# Design review: a nanobody against a Parafrankia HIRAN domain protein

The nanobody covered a mixed surface on the HIRAN domain-containing protein from Parafrankia: an acidic loop, a hydrophobic patch formed by helices, strands and loops, and a tail rich in proline and arginine. All structures and binding effects described here were predicted by computation, and none was measured in a laboratory.

Target sequence: MGRRWPTNAAGQTYGSLSDVDEAGDEPDLYLAQATNGRTGYLNRAECEAATGGTVSTLEEAAAWNRRLADLAAAGETISVPVYAEDGRTVVGRFEFANPAQGRVRPRPQRPPRSE

Starting nanobody: QVQLVESGGGLVQAGDSLRLSCAASGRSFSIYNVAWFRQAPGKEREFVAAINRRGSVTYYADSVRGRFTISKDNAKNTVNLRMNSLKSEDTAIYYCAADLFGFGLLSPNEEDYDYWGQGTQVTVSS

Backbone model:
Amino acid sequence: MGRRWPTNAAGQTYGSLSDVDEAGDEPDLYLAQATNGRTGYLNRAECEAATGGTVSTLEEAAAWNRRLADLAAAGETISVPVYAEDGRTVVGRFEFANPAQGRVRPRPQRPPRSE
Amino acid sequence: QVQLVESGGGLVQAGDSLRLSCAASGRSFSIYNVAWFRQAPGKEREFVAAINRRGSVTYYADSVRGRFTISKDNAKNTVNLRMNSLKSEDTAIYYCAADLFGFGLLSPNEEDYDYWGQGTQVTVSS
Repeated sequence: MGRRWPTNAAGQTYGSLSDVDEAGDEPDLYLAQATNGRTGYLNRAECEAATGGTVSTLEEAAAWNRRLADLAAAGETISVPVYAEDGRTVVGRFEFANPAQGRVRPRPQRPPRSE
Repeated sequence: QVQLVESGGGLVQAGDSLRLSCAASGRSFSIYNVAWFRQAPGKEREFVAAINRRGSVTYYADSVRGRFTISKDNAKNTVNLRMNSLKSEDTAIYYCAADLFGFGLLSPNEEDYDYWGQGTQVTVSS
């Protein structure tokens, strides 16, 4: 059974991934902690765009993995804004670990768990 | 909460193939990035392979690339590791792990995985 999410003034749903049981139940905005320690929300579509979530073919997957290697070689990070509940006001950034950078001890960037 | 149970381990000869399976209950694998790690006796646990929540992107440790294949069956709520051309150095306990906050990028770092199975033993004899 899908979860009913609260909705901000822009019509976007928001909530925690810890409350999602299956794909298709996700809100538009995901509760997350930014690198600056502030709590806010990631935009689902922006996360998918930044992380290869639309990749669907072997050729696309290979190209994606080459892109990750190029970013790692260039020393570039992959990050997205963290928003306030309004889905517009930026309160910080969220960084994705890049597996092509090899083994490093990542900083925790996990959303807070639901109360 | 998700609970993970690995299966498919066993004793095989070098050159053989083996298929491990990780079954999830409580939550759908469709919302997790999933990885396999392994730990040989006396060694630290090491990354083997990972697959993103959608199943569209995979990543492998250099030592297994070309021999192992990770795949995801969201309808059966399982993740599989097909291991071909097994070597004695592949002997280890294999663990399935899940990362709820994986938004497509896969992590080789065990600290990024919140949920772990109990492991299944793979022993490769020559």

Residues are numbered sequentially along each chain, without an antibody numbering scheme. Every replacement was in the binder, and each mutant was built from and compared with the reference, the best design up to that point.

## 1. Isoleucine in place of Ser30

Ser30, in CDR1, lay against target Ala23 and hydrogen-bonded to its backbone. Our model estimated that isoleucine here diminished binding. No reliable pose emerged, but a bulky, nonpolar side chain may have suited the acidic loop poorly.

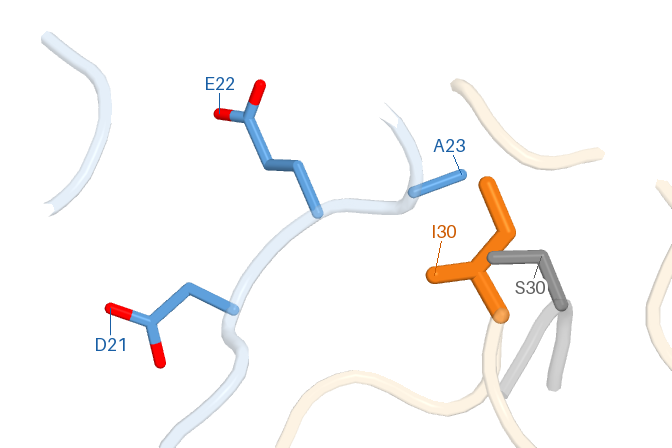
Isoleucine (orange, new) in place of Ser30 (gray, old), with target Asp21, Glu22 and Ala23 in blue. Each close-up shows one of several predicted models, with close polar atoms joined by dashes; the discussion ignores those that don't recur across predictions.

## 2. Valine in place of Ile31

Ile31, also in CDR1, rested on target Val20 and Glu22. Bearing valine instead, the binder was predicted to bind less strongly. Its placement was uncertain; valine, one carbon smaller, perhaps covered less of the loop.

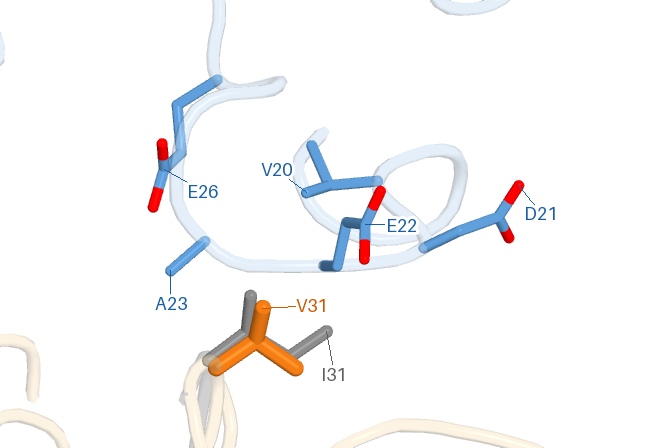
Valine in place of Ile31, near target Val20 through Ala23 and Glu26.

## 3. Threonine in place of Ser56, phenylalanine in place of Leu105

Ser56 in CDR2 touched target Val55 and hydrogen-bonded to its backbone, while Leu105 in CDR3 sat among target Thr51, Leu68, Ile78 and Phe96. If both replacements were made, the model suggested, binding would probably be compromised. No dependable pose was found. Either larger side chain could have crowded its site, and their effects could not be separated.

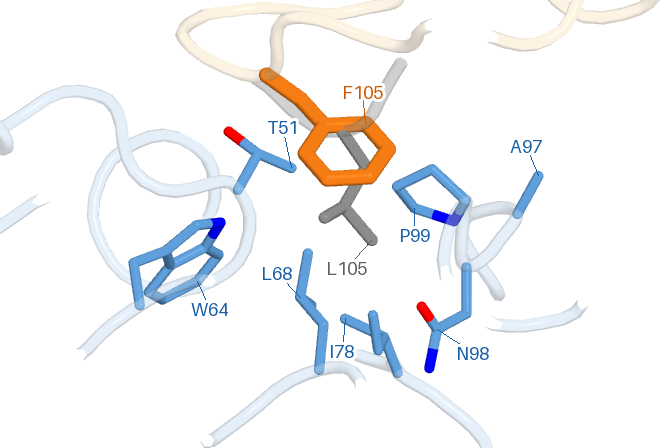
Phenylalanine in place of Leu105, near target Thr51, Trp64, Leu68 and Ile78.

## 4. Lysine in place of Arg54

Arg54 in CDR2 hydrogen-bonded to the backbone of target Gly53. The change to lysine seemed to do little to predicted binding, and the reference was kept. Lysine only grazed target Gly53, Thr54 and Val55, and binder Ser30 lost its bond to target Ala23, suggesting that neither hydrogen bond was essential.

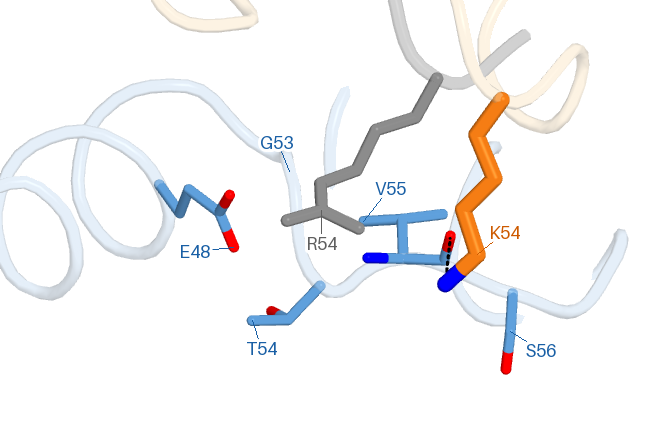
Lysine in place of Arg54, beside target Gly53, Thr54 and Val55.

## 5. Phenylalanine in place of Tyr59, isoleucine in place of Tyr113

Tyr59 in CDR2 leaned on target Pro99 and Ala100, whereas Tyr113 in CDR3 had no lasting target contact. Our model estimated that the pair diminished binding. Without a trustworthy pose, the contacts could not explain the loss or assign it to either replacement.

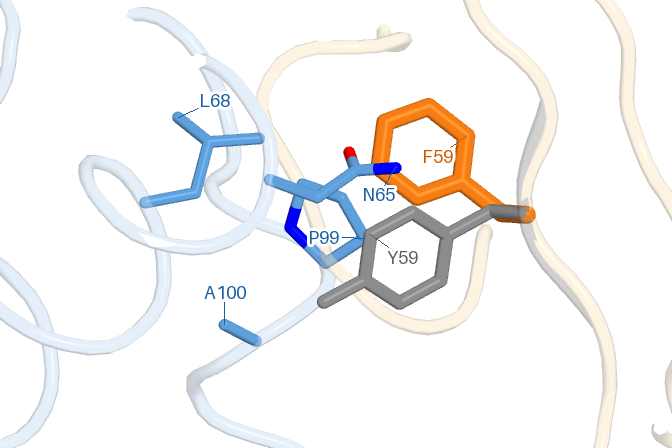
Phenylalanine in place of Tyr59, overlaid on the reference pose near target Pro99 and Ala100.

## 6. Glutamate in place of Arg27, leucine in place of Tyr115

Arg27 in CDR1 lay against target Asp21 in a salt bridge and hydrogen-bonded to the target backbone at Ser18 and Val20. Tyr115 in CDR3 made no consistent contact. Bearing both replacements, the binder was expected to bind less strongly. Its pose was unresolved. A negative charge facing the acidic loop was a plausible cause, though the leucine may also have contributed.

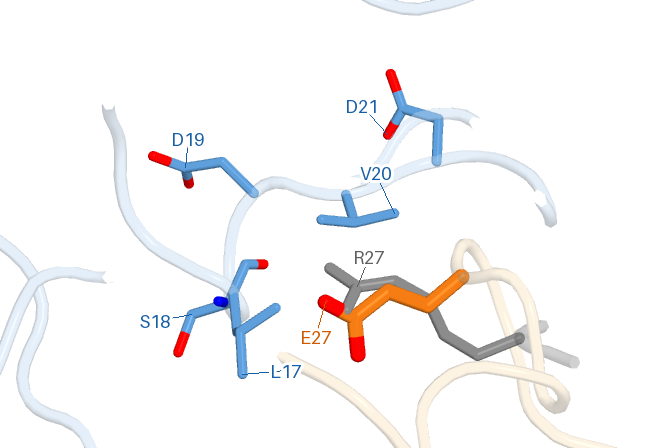
Glutamate in place of Arg27, beside target Leu17 through Asp21.

## 7. Leucine in place of Val57, tyrosine in place of Ser107

Val57 in CDR2 touched target Val55 and Trp64, and Ser107 in CDR3 had no regular target partner. With these replacements, the model indicated, binding would probably be improved, so this mutant became the reference.

Leu57 met target Ala61, while Tyr107 lay on target Ala97 and Pro99 and hydrogen-bonded to the Ala97 backbone. Binder Phe103 traded target Leu42 for Thr51, and binder Arg53 lost a salt bridge to target Glu26. The larger side chains likely buried more surface, but neither could be credited alone.

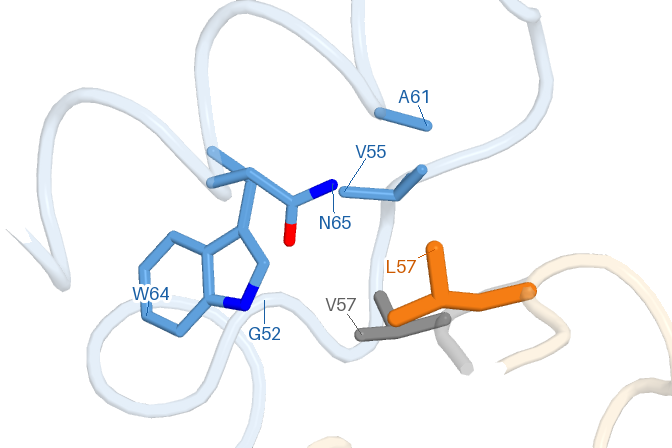
Leucine in place of Val57, near target Val55, Ala61 and Trp64.

## 8. Asparagine in place of Gly104

Gly104 in CDR3 hydrogen-bonded through its backbone to target Thr51. The change to asparagine seemed to help predicted binding and was carried forward. Asn104 hydrogen-bonded to target Glu48 and Thr51 and nestled against Thr51, Gly52 and Gly53. Its compact amide probably reached polar partners that glycine could not.

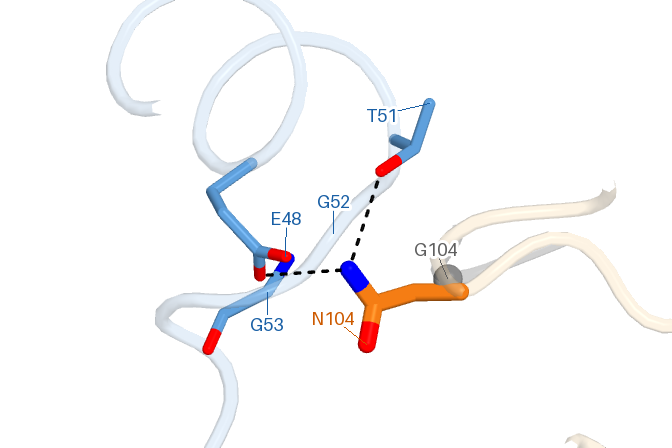
Asparagine in place of Gly104, with target Glu48, Thr51, Gly52 and Gly53.

## 9. Isoleucine in place of Ser30, on the updated reference

Ser30 now only brushed target Glu22 and Ala23. Our model estimated that isoleucine greatly diminished binding, and it could not place the mutant reliably. Since serine had little contact to lose, isoleucine's bulk or nonpolar character was the likelier problem in both attempts.

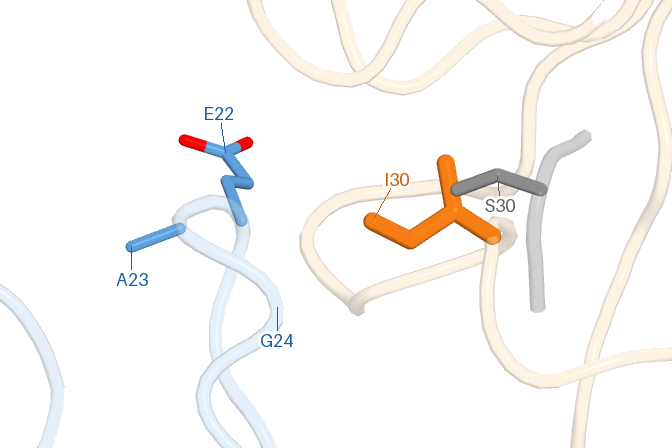
Isoleucine in place of Ser30, beside target Glu22, Ala23 and Gly24.

## 10. Alanine in place of Asp99

Asp99 in CDR3 had no persistent target contact. Bearing alanine there, the binder was predicted to bind far less strongly. Alanine made no lasting contact either, and the nanobody adopted a different pose. Direct contacts did not explain this result; the aspartate may have supported the shape of CDR3 or complemented the target's basic tail.

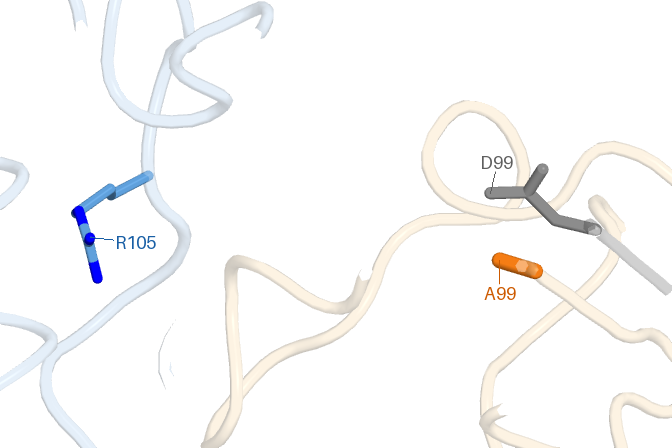
Alanine in place of Asp99, with target Arg105.

## 11. Leucine in place of Phe101, glycine in place of Asp112

Within CDR3, Phe101 rested on target Leu17 and Arg110, and Asp112 skimmed target Arg103, Val104 and Arg107. If both were replaced, binding would probably be compromised, according to the model. Leu101 kept the same partners and the Gly112 backbone hydrogen-bonded to target Arg107, but binder Leu105 lost contact with target Leu68. Removing a negative charge near the arginines or loosening the loop could have been responsible, though neither replacement was tested alone.

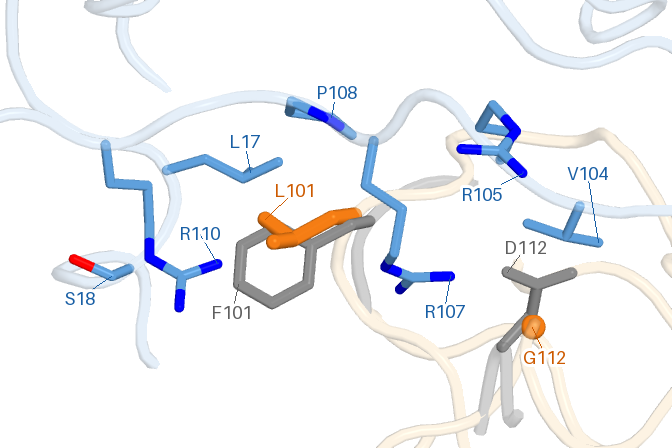
Leucine in place of Phe101 and glycine in place of Asp112, near target Leu17, Arg107 and Arg110.

## 12. Phenylalanine in place of Arg53

In this reference, Arg53 of CDR2 formed salt bridges with target Glu26 and Glu48. The change to phenylalanine seemed to hurt predicted binding severely. The ring scarcely reached target Glu48, and the pose shifted. Binder Ser30 gained contact with target Ala23, but binder Ile31 left target Glu22 and Ala23, and binder Arg54 lost its bond to target Gly53. An uncharged ring presumably could not anchor the binder between two carboxylates.

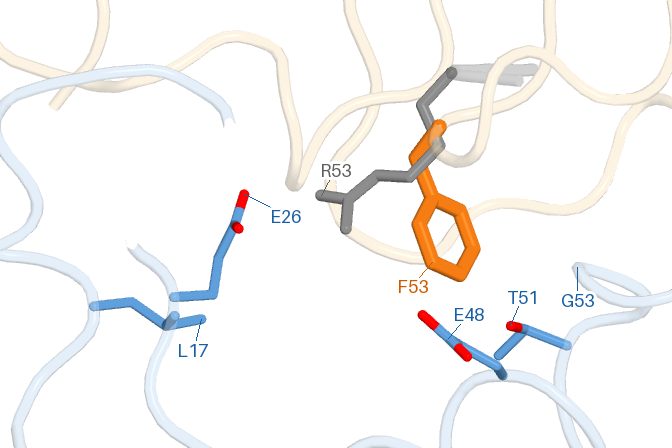
Phenylalanine in place of Arg53, near target Glu26 and Glu48.

## 13. Arginine in place of Asn104

Asn104 hydrogen-bonded to target Glu48 and Thr51 and fitted against Thr51 through Gly53. Our model estimated that arginine sharply diminished binding. No credible pose resulted. Despite its suitable charge for target Glu48, arginine was probably too long for a site that accommodated glycine and favored asparagine.

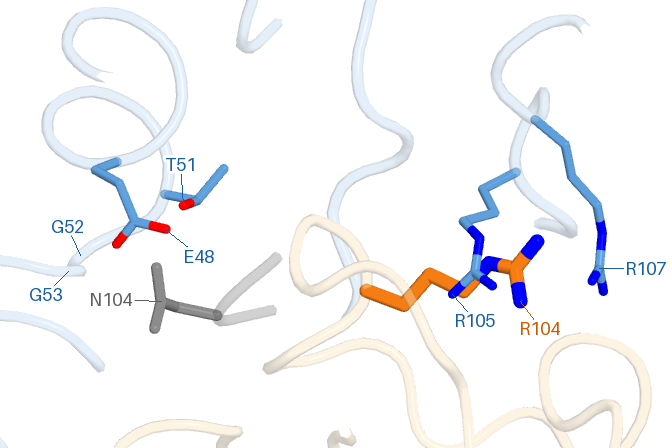
Arginine in place of Asn104, overlaid on the reference pose near target Glu48, Thr51, Arg105 and Arg107.

## 14. Glycine in place of Phe103

Phe103 in CDR3 was surrounded by target Leu17, Tyr30, Leu42, Cys47, Thr51 and Phe96. Bearing glycine instead, the binder was computed to bind much less strongly. Its position was uncertain, but removing the ring likely emptied a hydrophobic pocket and made the loop more flexible.

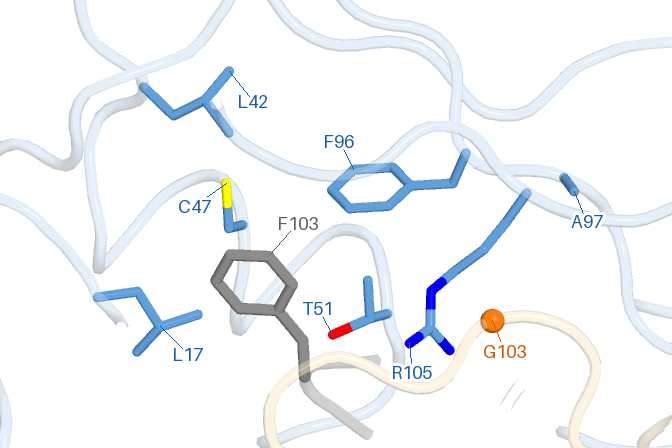
Glycine in place of Phe103, overlaid on the reference pose among target Leu17, Leu42, Cys47 and Phe96.

## 15. Threonine in place of Phe101

Phe101 still lay against target Leu17 and Arg110. If threonine took its place, the model suggested, binding would probably be improved, and this mutant became the reference. Thr101 touched target Leu17 and Pro108 and hydrogen-bonded to target Arg105, which also gained a salt bridge from binder Asp112. The small side chain may have let the tail settle against CDR3, offering a hydroxyl that both phenylalanine and leucine lacked.

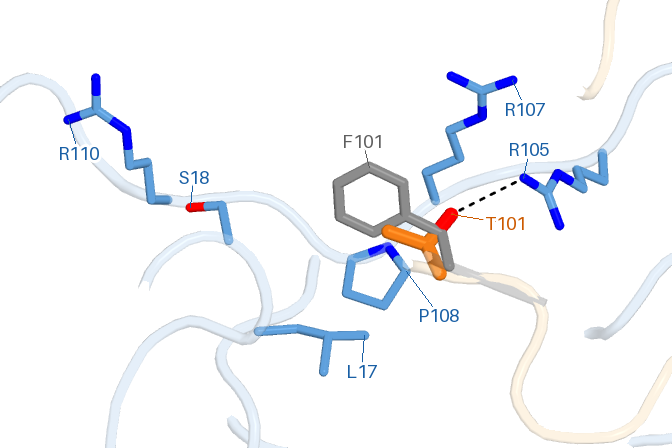
Threonine in place of Phe101, near target Leu17, Arg105, Pro108 and Arg110.

## The resulting design

Best design overall: QVQLVESGGGLVQAGDSLRLSCAASGRSFSIYNVAWFRQAPGKEREFVAAINRRGSLTYYADSVRGRFTISKDNAKNTVNLRMNSLKSEDTAIYYCAADLTGFNLLYPNEEDYDYWGQGTQVTVSS

This nanobody carried Leu57, Thr101, Asn104 and Tyr107. It was predicted to bind far better than the starting design, although confidence in its modelled interface was only moderate.

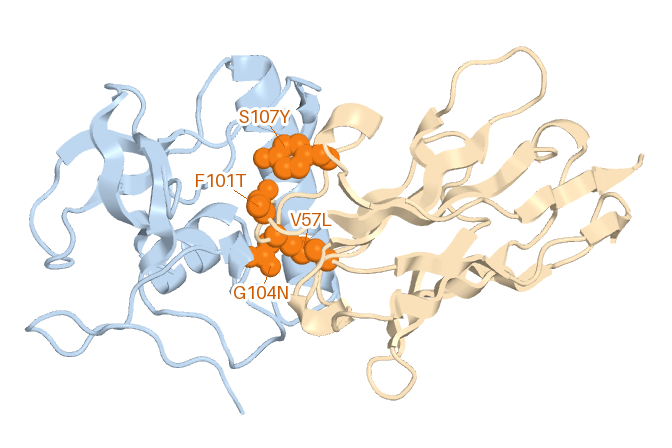
The final complex, with the target pale blue, the binder pale orange and the replaced side chains as orange spheres.

## What the predictions favored

On the hydrophobic patch, the predictions favored keeping binder Phe103 in its pocket, with Leu105 alongside on target Leu68 and Phe96. Between them, position 104 did best with a compact hydrogen-bonding side chain. Binder Leu57 and Tyr107, supported only as a pair, extended coverage to target Ala61 and Ala97.

Around that core, the preferred design matched the target's charges. Binder Arg27 paired with target Asp21, and binder Arg53 with target Glu26 and Glu48. At the basic tail, binder Asp99 and Asp112 formed salt bridges with target Arg105, and binder Asp114 with target Arg107. Small hydroxyl-bearing side chains were favored at binder positions 30 and 101, and isoleucine over valine at 31.

The predictions weighed most heavily against nonpolar bulk at binder position 30, a long side chain at 104, loss of the ring at 103, and loss of the charged residues at 53 and 99.